# A nanobody against a Bradyrhizobium helix-turn-helix protein

The target is a helix-turn-helix protein from Bradyrhizobium: MKAKSKSRIDGYVGARIRQSRVALNLNQEQLAKALGISFQQIQNYEKGANGVSAVRLFDICKILNVSLASMFPQDRSESSPRALTHFPADNRTNAA

The starting nanobody, numbered sequentially along its chain, is: EVQLVESGGGLVQAGGSLRLSCVASGIKDFSPILAWYRQPPGNERDWVATIIDDSTNYADSVKGRFTVSRDNAKNTLYLQMNSLEPEDTATYYCWDNLRKIWGQGTLVTVSS

Here is the predicted structure of the unmutated complex.
């Protein structure tokens, strides 16, 4: 991942953090308080303006109780007969 | 096995109050994140309130009338519902986010 140019992965991760938080009906201040960081840092993570360190992302996932893998694009079986019992990509849908 | 059991529902007149309880069994500690949802007759389940540790958030339709709280020593989540309106009629469910489980629901009916 590129460190400073805002990357597609940083944007994806930020959107997934937002989706997971909104799904729990938490506002950004509540998530920030639970992590011990500023509201502005959460806002920047969710916009993809700042990359999220691995340690910080682990803590976010633990608090929200979501898998770390769910924060990244899923590419299993993309080459496969997707019909093999599964379907859609990500089950995170509340990215409003 | 882990179960959540809601109680305290019933029939109440508009303007009245009820206190719902959700008791967890089979665990030592509740999730840090707990929530109340409700399902009005013939409708989808709607969010009511969430608590994370001691911080609360509410749906706009219940702000100022409902209060969520928790008693970790008793593994119990509460919903105090005041100034009830007929539109609050629903089956109320609690949600434990750590375990991804719902309770069985308790019916609240508010008559005019």
């Amino acid at each position: 991942m590129k460190a400073k140019s805002k990357s597609r992965i940083d944007g994806y991760v930020g959107a997934r953090i937002r989706q997971s938080r909104v799904a729990l009906n938490l506002n950004q201040e509540q998530l920030a308080k639970a992590l011990g960081i500023s509201f502005q840092q959460i806002q920047n993570y969710e916009k993809g303006a700042n990359g999220v360190s691995a340690v910080r992302l682990f803590d976010i996932c633990k608090i929200l109780n979501v898998s770390l893998a769910s924060m990244f694009p899923q590419d299993r079986s993309e080459s496969s007969p997707r019909a093999l019992t599964h379907f859609p990509a990500d089950n995170r849908t509340n990215a409003a | 096995e882990v179960q959540l059991v809601e109680s305290g529902g019933g029939l109440v007149q508009a303007g009245g109050s009820l206190r719902l309880s959700c008791v967890a069994s089979g665990i030592k500690d509740f999730s840090p994140i707990l929530a109340w949802y409700r399902q009005p007759p013939g409708n989808e389940r709607d969010w009511v309130a969430t608590i994370i540790d001691d911080s609360t958030n509410y749906a706009d339709s219940v702000k100022g009338r409902f209060t969520v709280s928790r008693d970790n020593a008793k593994n119990t989540l509460y919903l105090q519902m005041n100034s009830l309106e007929p539109e609050d009629t629903a089956t109320y469910y609690c949600w434990d986010n750590l375990r991804k489980i719902w309770g069985q629901g308790t019916l609240v009916t508010v008559s005019s």

All structures and binding changes here are computed predictions, not measurements.

## The CDR2 loop

Do glycine in place of the binder's Ser55 and proline in place of Asn57 give the target a stronger partner? No, a far weaker one is predicted. Ser55 hydrogen-bonds to the target's Gln30, and Asn57 to its Asn25 backbone. Neither new residue has a polar side chain, and no reliable bound structure emerges.

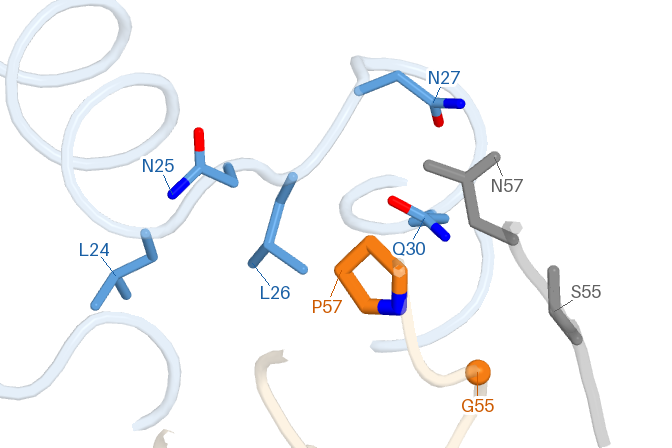
Glycine at 55 and proline at 57 near the target's Asn25 and Gln30, with old side chains gray, new ones orange and target residues blue. Throughout, dashed lines are the polar contacts of just the one model drawn; some don't hold up in repeat predictions, and the text doesn't count them.

Is binding lost with tyrosine in place of Asp53 and glutamate in place of Asp54? No, it is predicted to improve, and this design becomes the incumbent. Asp53 has no steady contact, whereas tyrosine rests against the target's Ala34. Glu54 gives up Asp54's salt bridge to the target's Lys33, so the new packing may matter more than that charge pair.

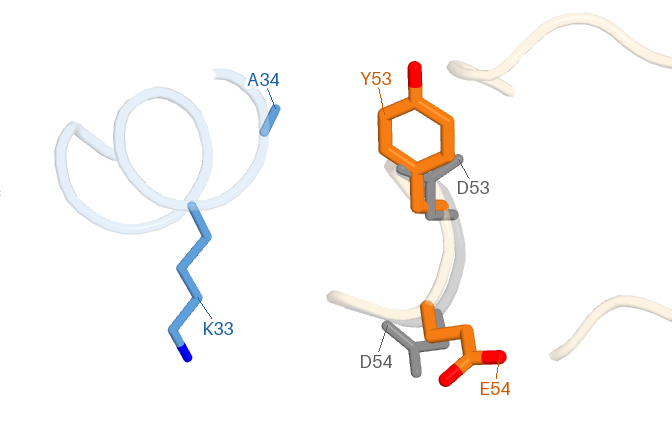
Tyrosine at 53 and glutamate at 54 with the target's Lys33 and Ala34.

Do isoleucine in place of Thr50 and proline in place of Ser55 damage binding? They do; predicted binding suffers badly. Both remove hydroxyls, which bond to the target's Leu24 backbone and Gln30 respectively, and the model cannot place the binder with confidence. The incumbent stays.

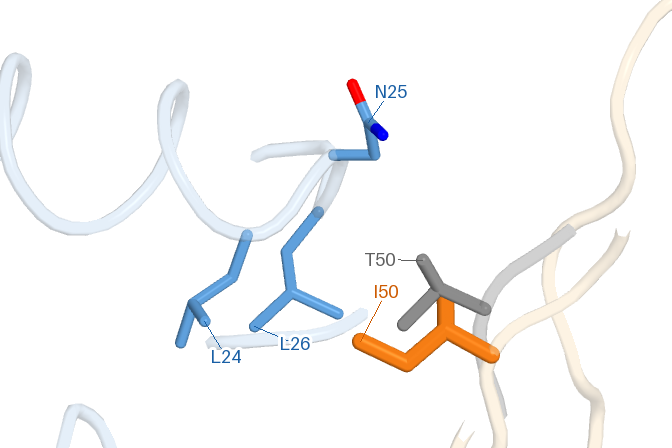
Isoleucine at 50 beside the target's Leu24, Asn25 and Leu26.

## CDR1, CDR3 and the contacts around the target's Gln30

Do valine in place of Ile33 and arginine in place of Lys100 make a stronger partner? No, an about equivalent one is expected, so neither is kept. Valine, like isoleucine, only grazes the target's Leu24 and Ile63. Arginine trades lysine's packing against the target's Asn65 for a hydrogen bond to its backbone.

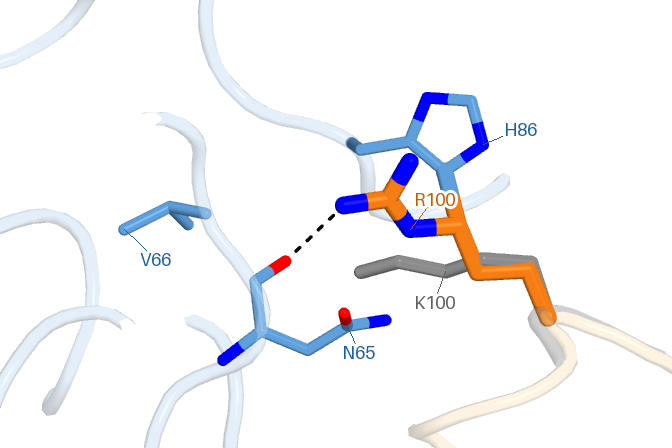
Arginine at 100 near the target's Asn65 and Val66, with the old binder laid onto the new pose.

Is binding lost with threonine in place of Ser55 and tyrosine in place of Leu98? Yes, predicted binding declines. Threonine bonds to the target's Gln30 through its backbone and packs against Gln30 and Lys33. Tyrosine swaps Leu98's backbone bond to the target's Asn65 for bonds to the Lys62 and Ile63 backbone. The binder shifts, and its Asn97 loses bonds to the target's Leu64 and Asn65, a plausible cost.

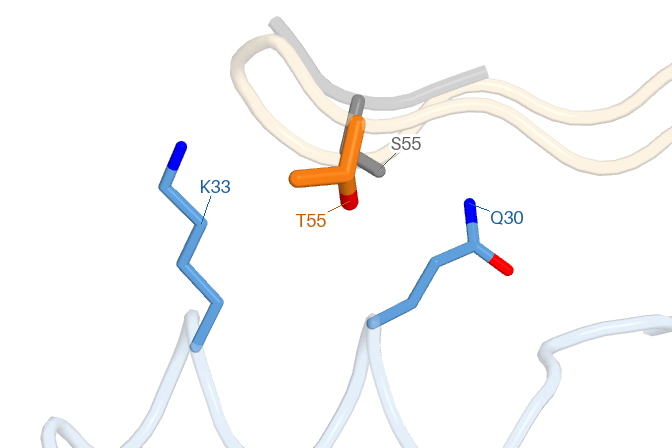
Threonine at 55 with the target's Gln30 and Lys33.

Do tyrosine in place of Ile52 and glutamine in place of Asn57 damage binding? They do, severely, in the prediction, which yields no dependable complex. Ile52 nestles against the target's Leu26, Gln30 and Ala34, where a ring may be too bulky. The longer glutamine may also misplace the amide that bonds to the target's Asn25.

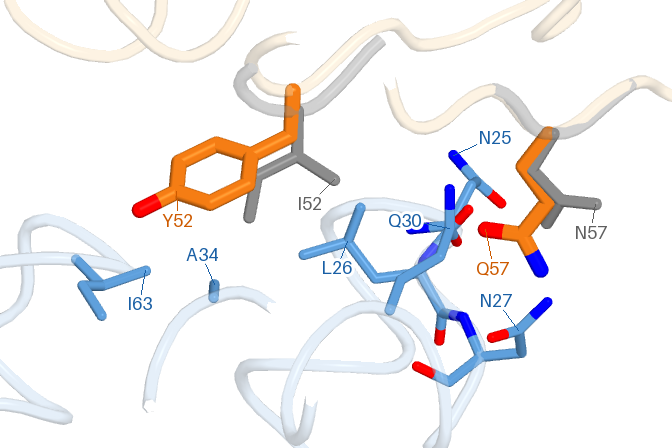
Tyrosine at 52 and glutamine at 57, laid onto the earlier pose, near the target's Asn25, Leu26 and Ala34.

Does alanine in place of both Ser55 and Leu98 make a stronger partner? No, a weaker one is predicted. Ala55 meets the target's Gln30 through packing and a backbone bond, and Ala98 keeps the backbone bond to its Asn65. The binder's Thr56 loses its bond to Gln30, but contacts form elsewhere, leaving the decline without a clear cause.

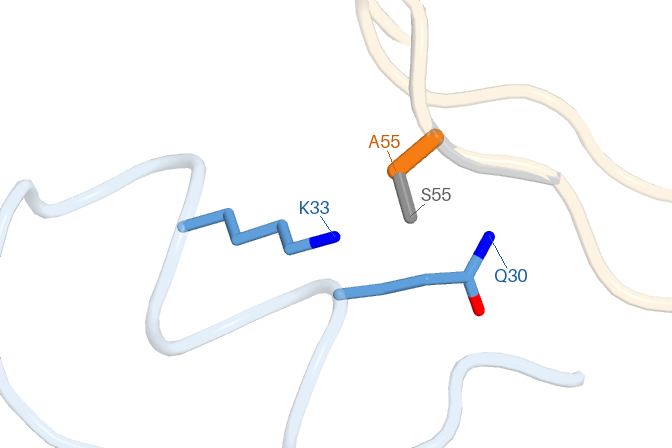
Alanine at 55 by the target's Gln30 and Lys33, with the old binder laid onto the new pose.

Is binding lost with alanine in place of Ser55 and arginine in place of Lys100? No, it is expected to be roughly preserved, and the incumbent stands. Ala55 again bonds to the target's Gln30 through its backbone, while arginine reaches the target's Asn65 backbone. Thr56 loses its bond here too, so the previous decline may owe more to Ala98.

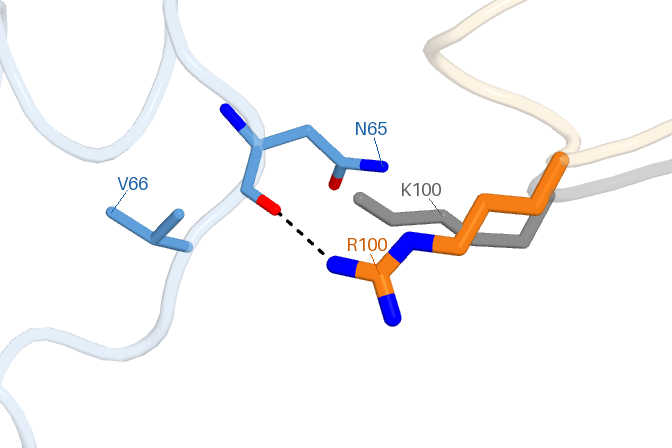
Arginine at 100 beside the target's Asn65 and Val66.

Do aspartate in place of Thr56 and serine in place of Leu98 damage binding? They don't; predicted binding is stable, though neither is adopted. These positions bond to the target's Gln30 and Asn65 through their own backbones, which probably explains why both bonds survive.

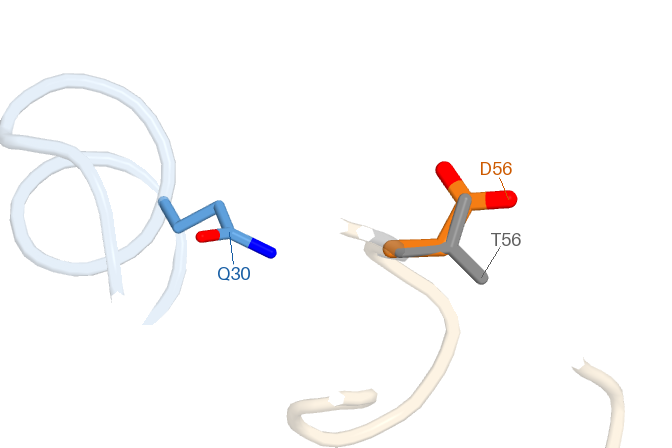
Aspartate at 56 next to the target's Gln30.

## Contacts with the target's Leu24, Leu26 and Ile63

Do asparagine in place of Thr50 and tyrosine in place of Thr56 make a stronger partner? No, the modelled partner is far weaker, with no trustworthy binding position. Asparagine may lack the geometry for Thr50's bond to the target's Leu24 backbone, or tyrosine may crowd the loop where Thr56 meets the target's Gln30.

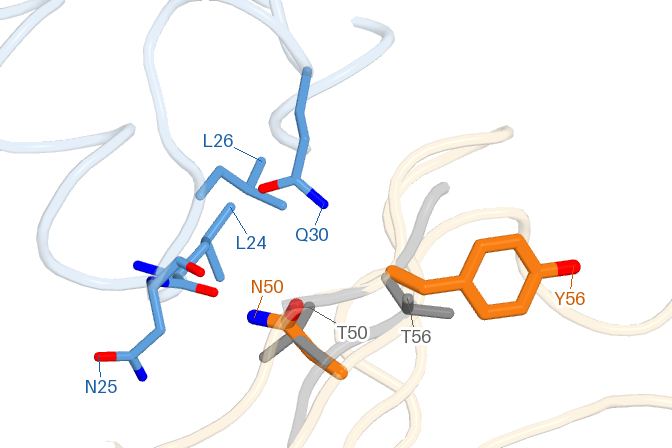
Asparagine at 50 and tyrosine at 56, laid onto the earlier pose, near the target's Leu24 and Gln30.

Is binding lost with tyrosine in place of Ile52 and threonine in place of Asn97? Yes, predicted binding falls steeply, and the docking is uncertain. Tyrosine again displaces the compact side chain against the target's Leu26 and Ala34. Asn97 packs against the target's Leu24 and bonds to its Leu64 backbone, which the shorter threonine may not reach.

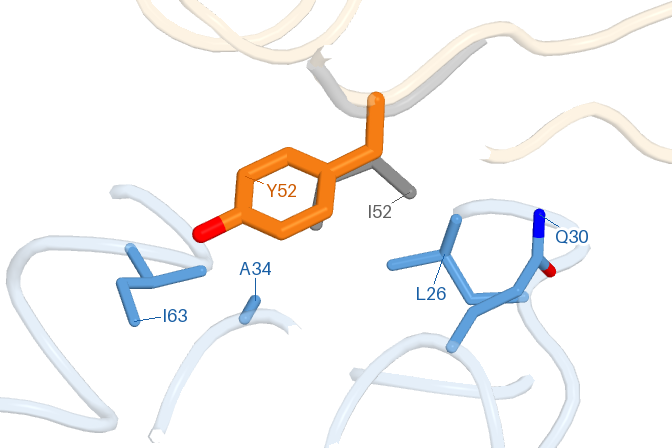
Tyrosine at 52, laid onto the earlier pose, among the target's Leu26, Gln30, Ala34 and Ile63.

Do valine in place of Ile33, alanine in place of Ser55 and proline in place of Thr56 damage binding? They don't; predicted binding improves, making this the incumbent. Valine remains a light contact, and both Ala55 and Pro56 make backbone bonds to the target's Gln30. The binder shifts, bringing Thr50 against the target's Leu26 and Ile52 against its Ile63. Proline may steady the loop, but its share is not isolated.

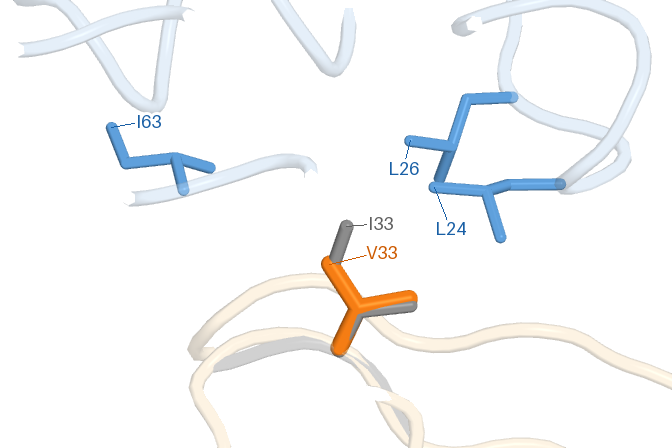
Valine at 33 near the target's Leu24, Leu26 and Ile63, with the old binder laid onto the new pose.

Do asparagine in place of Pro56, arginine in place of Asn97 and phenylalanine in place of Leu98 make a stronger partner? No, a much weaker one is expected, without a credible bound arrangement. The original residues bond to the target's Gln30, Leu64 and Asn65, and two bulky newcomers may not fit where CDR3 lies so close.

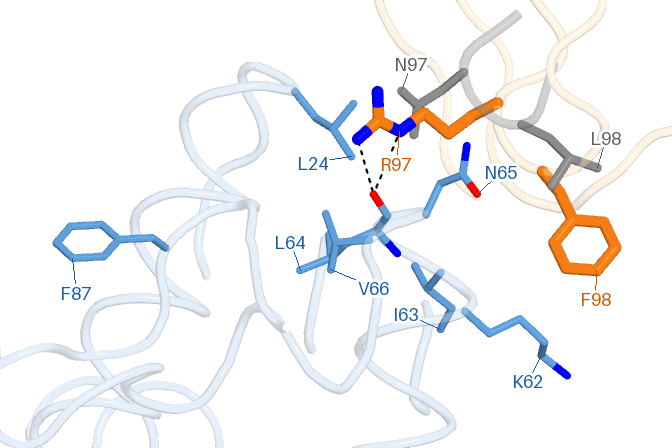
Arginine at 97 and phenylalanine at 98 near the target's Leu24, Leu64 and Asn65.

Is binding lost with leucine in place of Ile52 and arginine in place of Lys100? No, a gain is predicted, and both enter the incumbent. Leucine keeps isoleucine's contacts with the target's Leu26, Gln30, Ala34 and Ile63. Arginine bonds to the backbone of the target's Asn65, which lysine only brushes. Earlier designs with this arginine show no gain, hinting that leucine's shape helps, though the two change together.

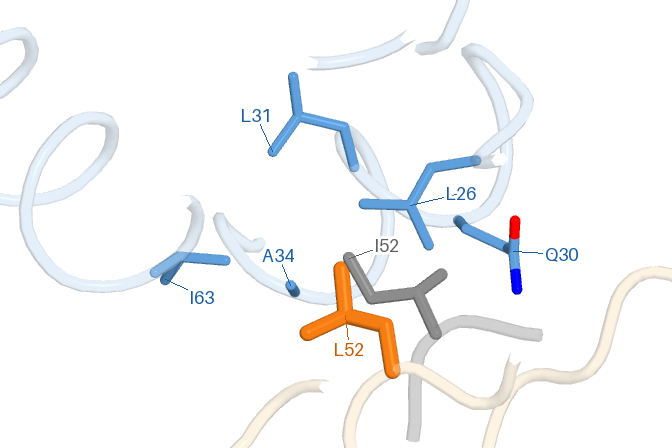
Leucine at 52 among the target's Leu26, Gln30, Leu31, Ala34 and Ile63.

## Contacts along the target's loops

Do glutamine in place of Thr50 and serine in place of Asn57 damage binding? They do; modelled binding suffers greatly. Thr50 bonds to the target's Leu24, and Asn57 to its Asn25 and Asn27. Their replacements bond instead to the target's Lys62, Ile63 and Asn65 in a different orientation, suggesting that the original pair helps position the binder.

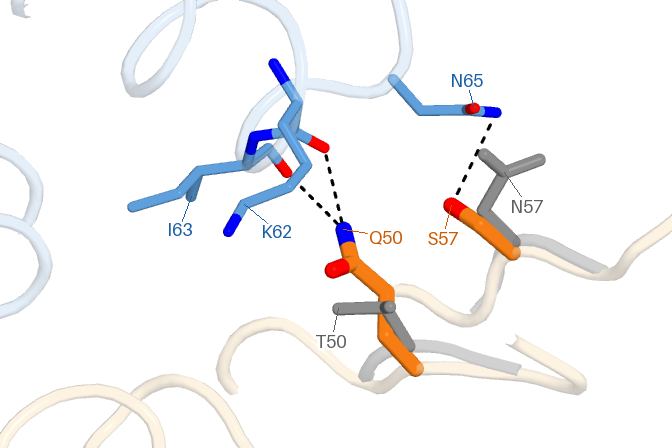
Glutamine at 50 and serine at 57 by the target's Lys62, Ile63 and Asn65, with the old binder laid onto the new pose.

Do leucine in place of Val33, isoleucine in place of Asn57 and aspartate in place of Asn97 make a stronger partner? No, a far weaker one is predicted, with no convincing complex. Leucine enlarges a marginal contact. Neither isoleucine nor charged aspartate can donate the side-chain hydrogen bonds that the asparagines appear to offer the target's Asn25 and Leu64 backbone.

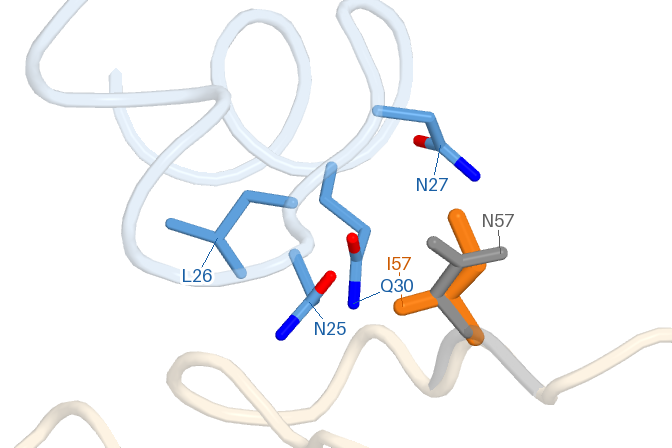
Isoleucine at 57, laid onto the earlier pose, near the target's Asn25, Leu26 and Asn27.

Is binding lost with proline in place of Val33, isoleucine in place of Pro56 and arginine in place of Leu98? Yes, predicted binding declines sharply. Pro33 still skims the target's Leu24 and Ile63, but position 56 loses its faint contacts and Arg98 lacks Leu98's backbone bond to the target's Asn65. The binder shifts, perhaps because moving a proline reshapes its loops.

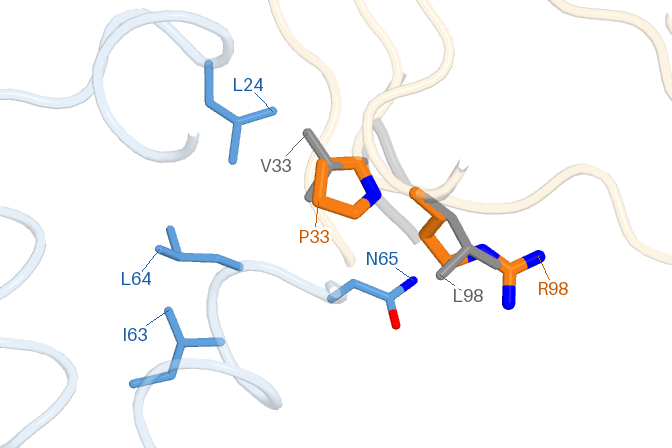
Proline at 33 and arginine at 98 near the target's Leu24, Ile63 and Asn65, with the old binder laid onto the new pose.

Do methionine in place of Tyr53 and asparagine in place of Trp95 damage binding? They do; predicted binding suffers. Methionine keeps the packing against the target's Ala34, and neither residue at 95 touches the target steadily. Yet the binder's Asn97, Leu98 and Arg100 all lose bonds to the target's Leu64 or Asn65, so Trp95 may support CDR3 from within.

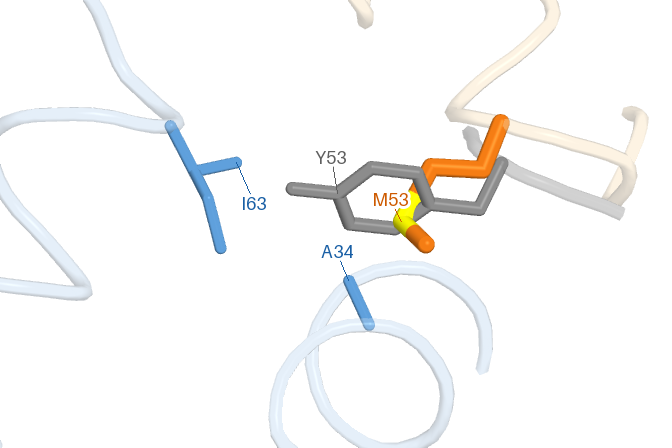
Methionine at 53 with the target's Ala34 and Ile63.

## What this target wants

The best design carries Val33, Leu52, Tyr53, Glu54, Ala55, Pro56 and Arg100, and is predicted to bind far better than the start: EVQLVESGGGLVQAGGSLRLSCVASGIKDFSPVLAWYRQPPGNERDWVATILYEAPNYADSVKGRFTVSRDNAKNTLYLQMNSLEPEDTATYYCWDNLRRIWGQGTLVTVSS

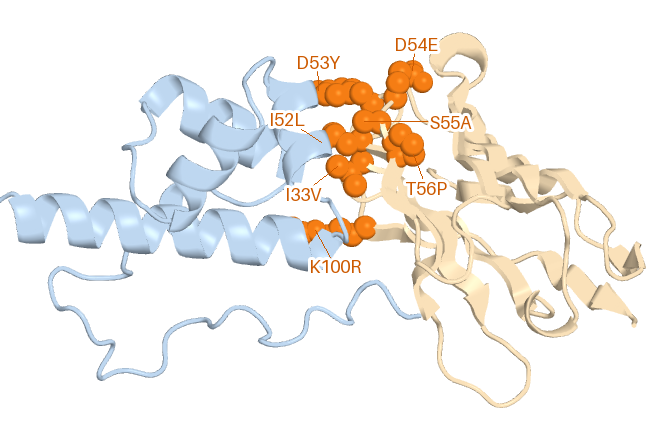
The final complex, with the target pale blue, the binder pale orange and changed side chains as orange spheres.

The predictions favor short polar side chains that bond to the target's backbone: the binder's Thr50, Asn57 and Asn97. Every design replacing one fares far worse, although always alongside other replacements.

For packing, they favor an aliphatic residue at binder position 52, against the target's Leu26, Ala34 and Ile63, and tyrosine at 53 against Ala34. Alanine at 55 and proline at 56 suit the stretch beside the target's Gln30, while Leu98 and Arg100 bond to its Asn65. The framework's Trp47 packs against the target's Asn25, and Trp102 against its Asn94 and Ala95. The salt bridge to the target's Lys33 appears dispensable.

The modelled outcomes argue against tyrosine at 52, glycine or proline at 55, aromatic residues or arginine at 98, and removing Trp95, even though it makes no steady contact with the target.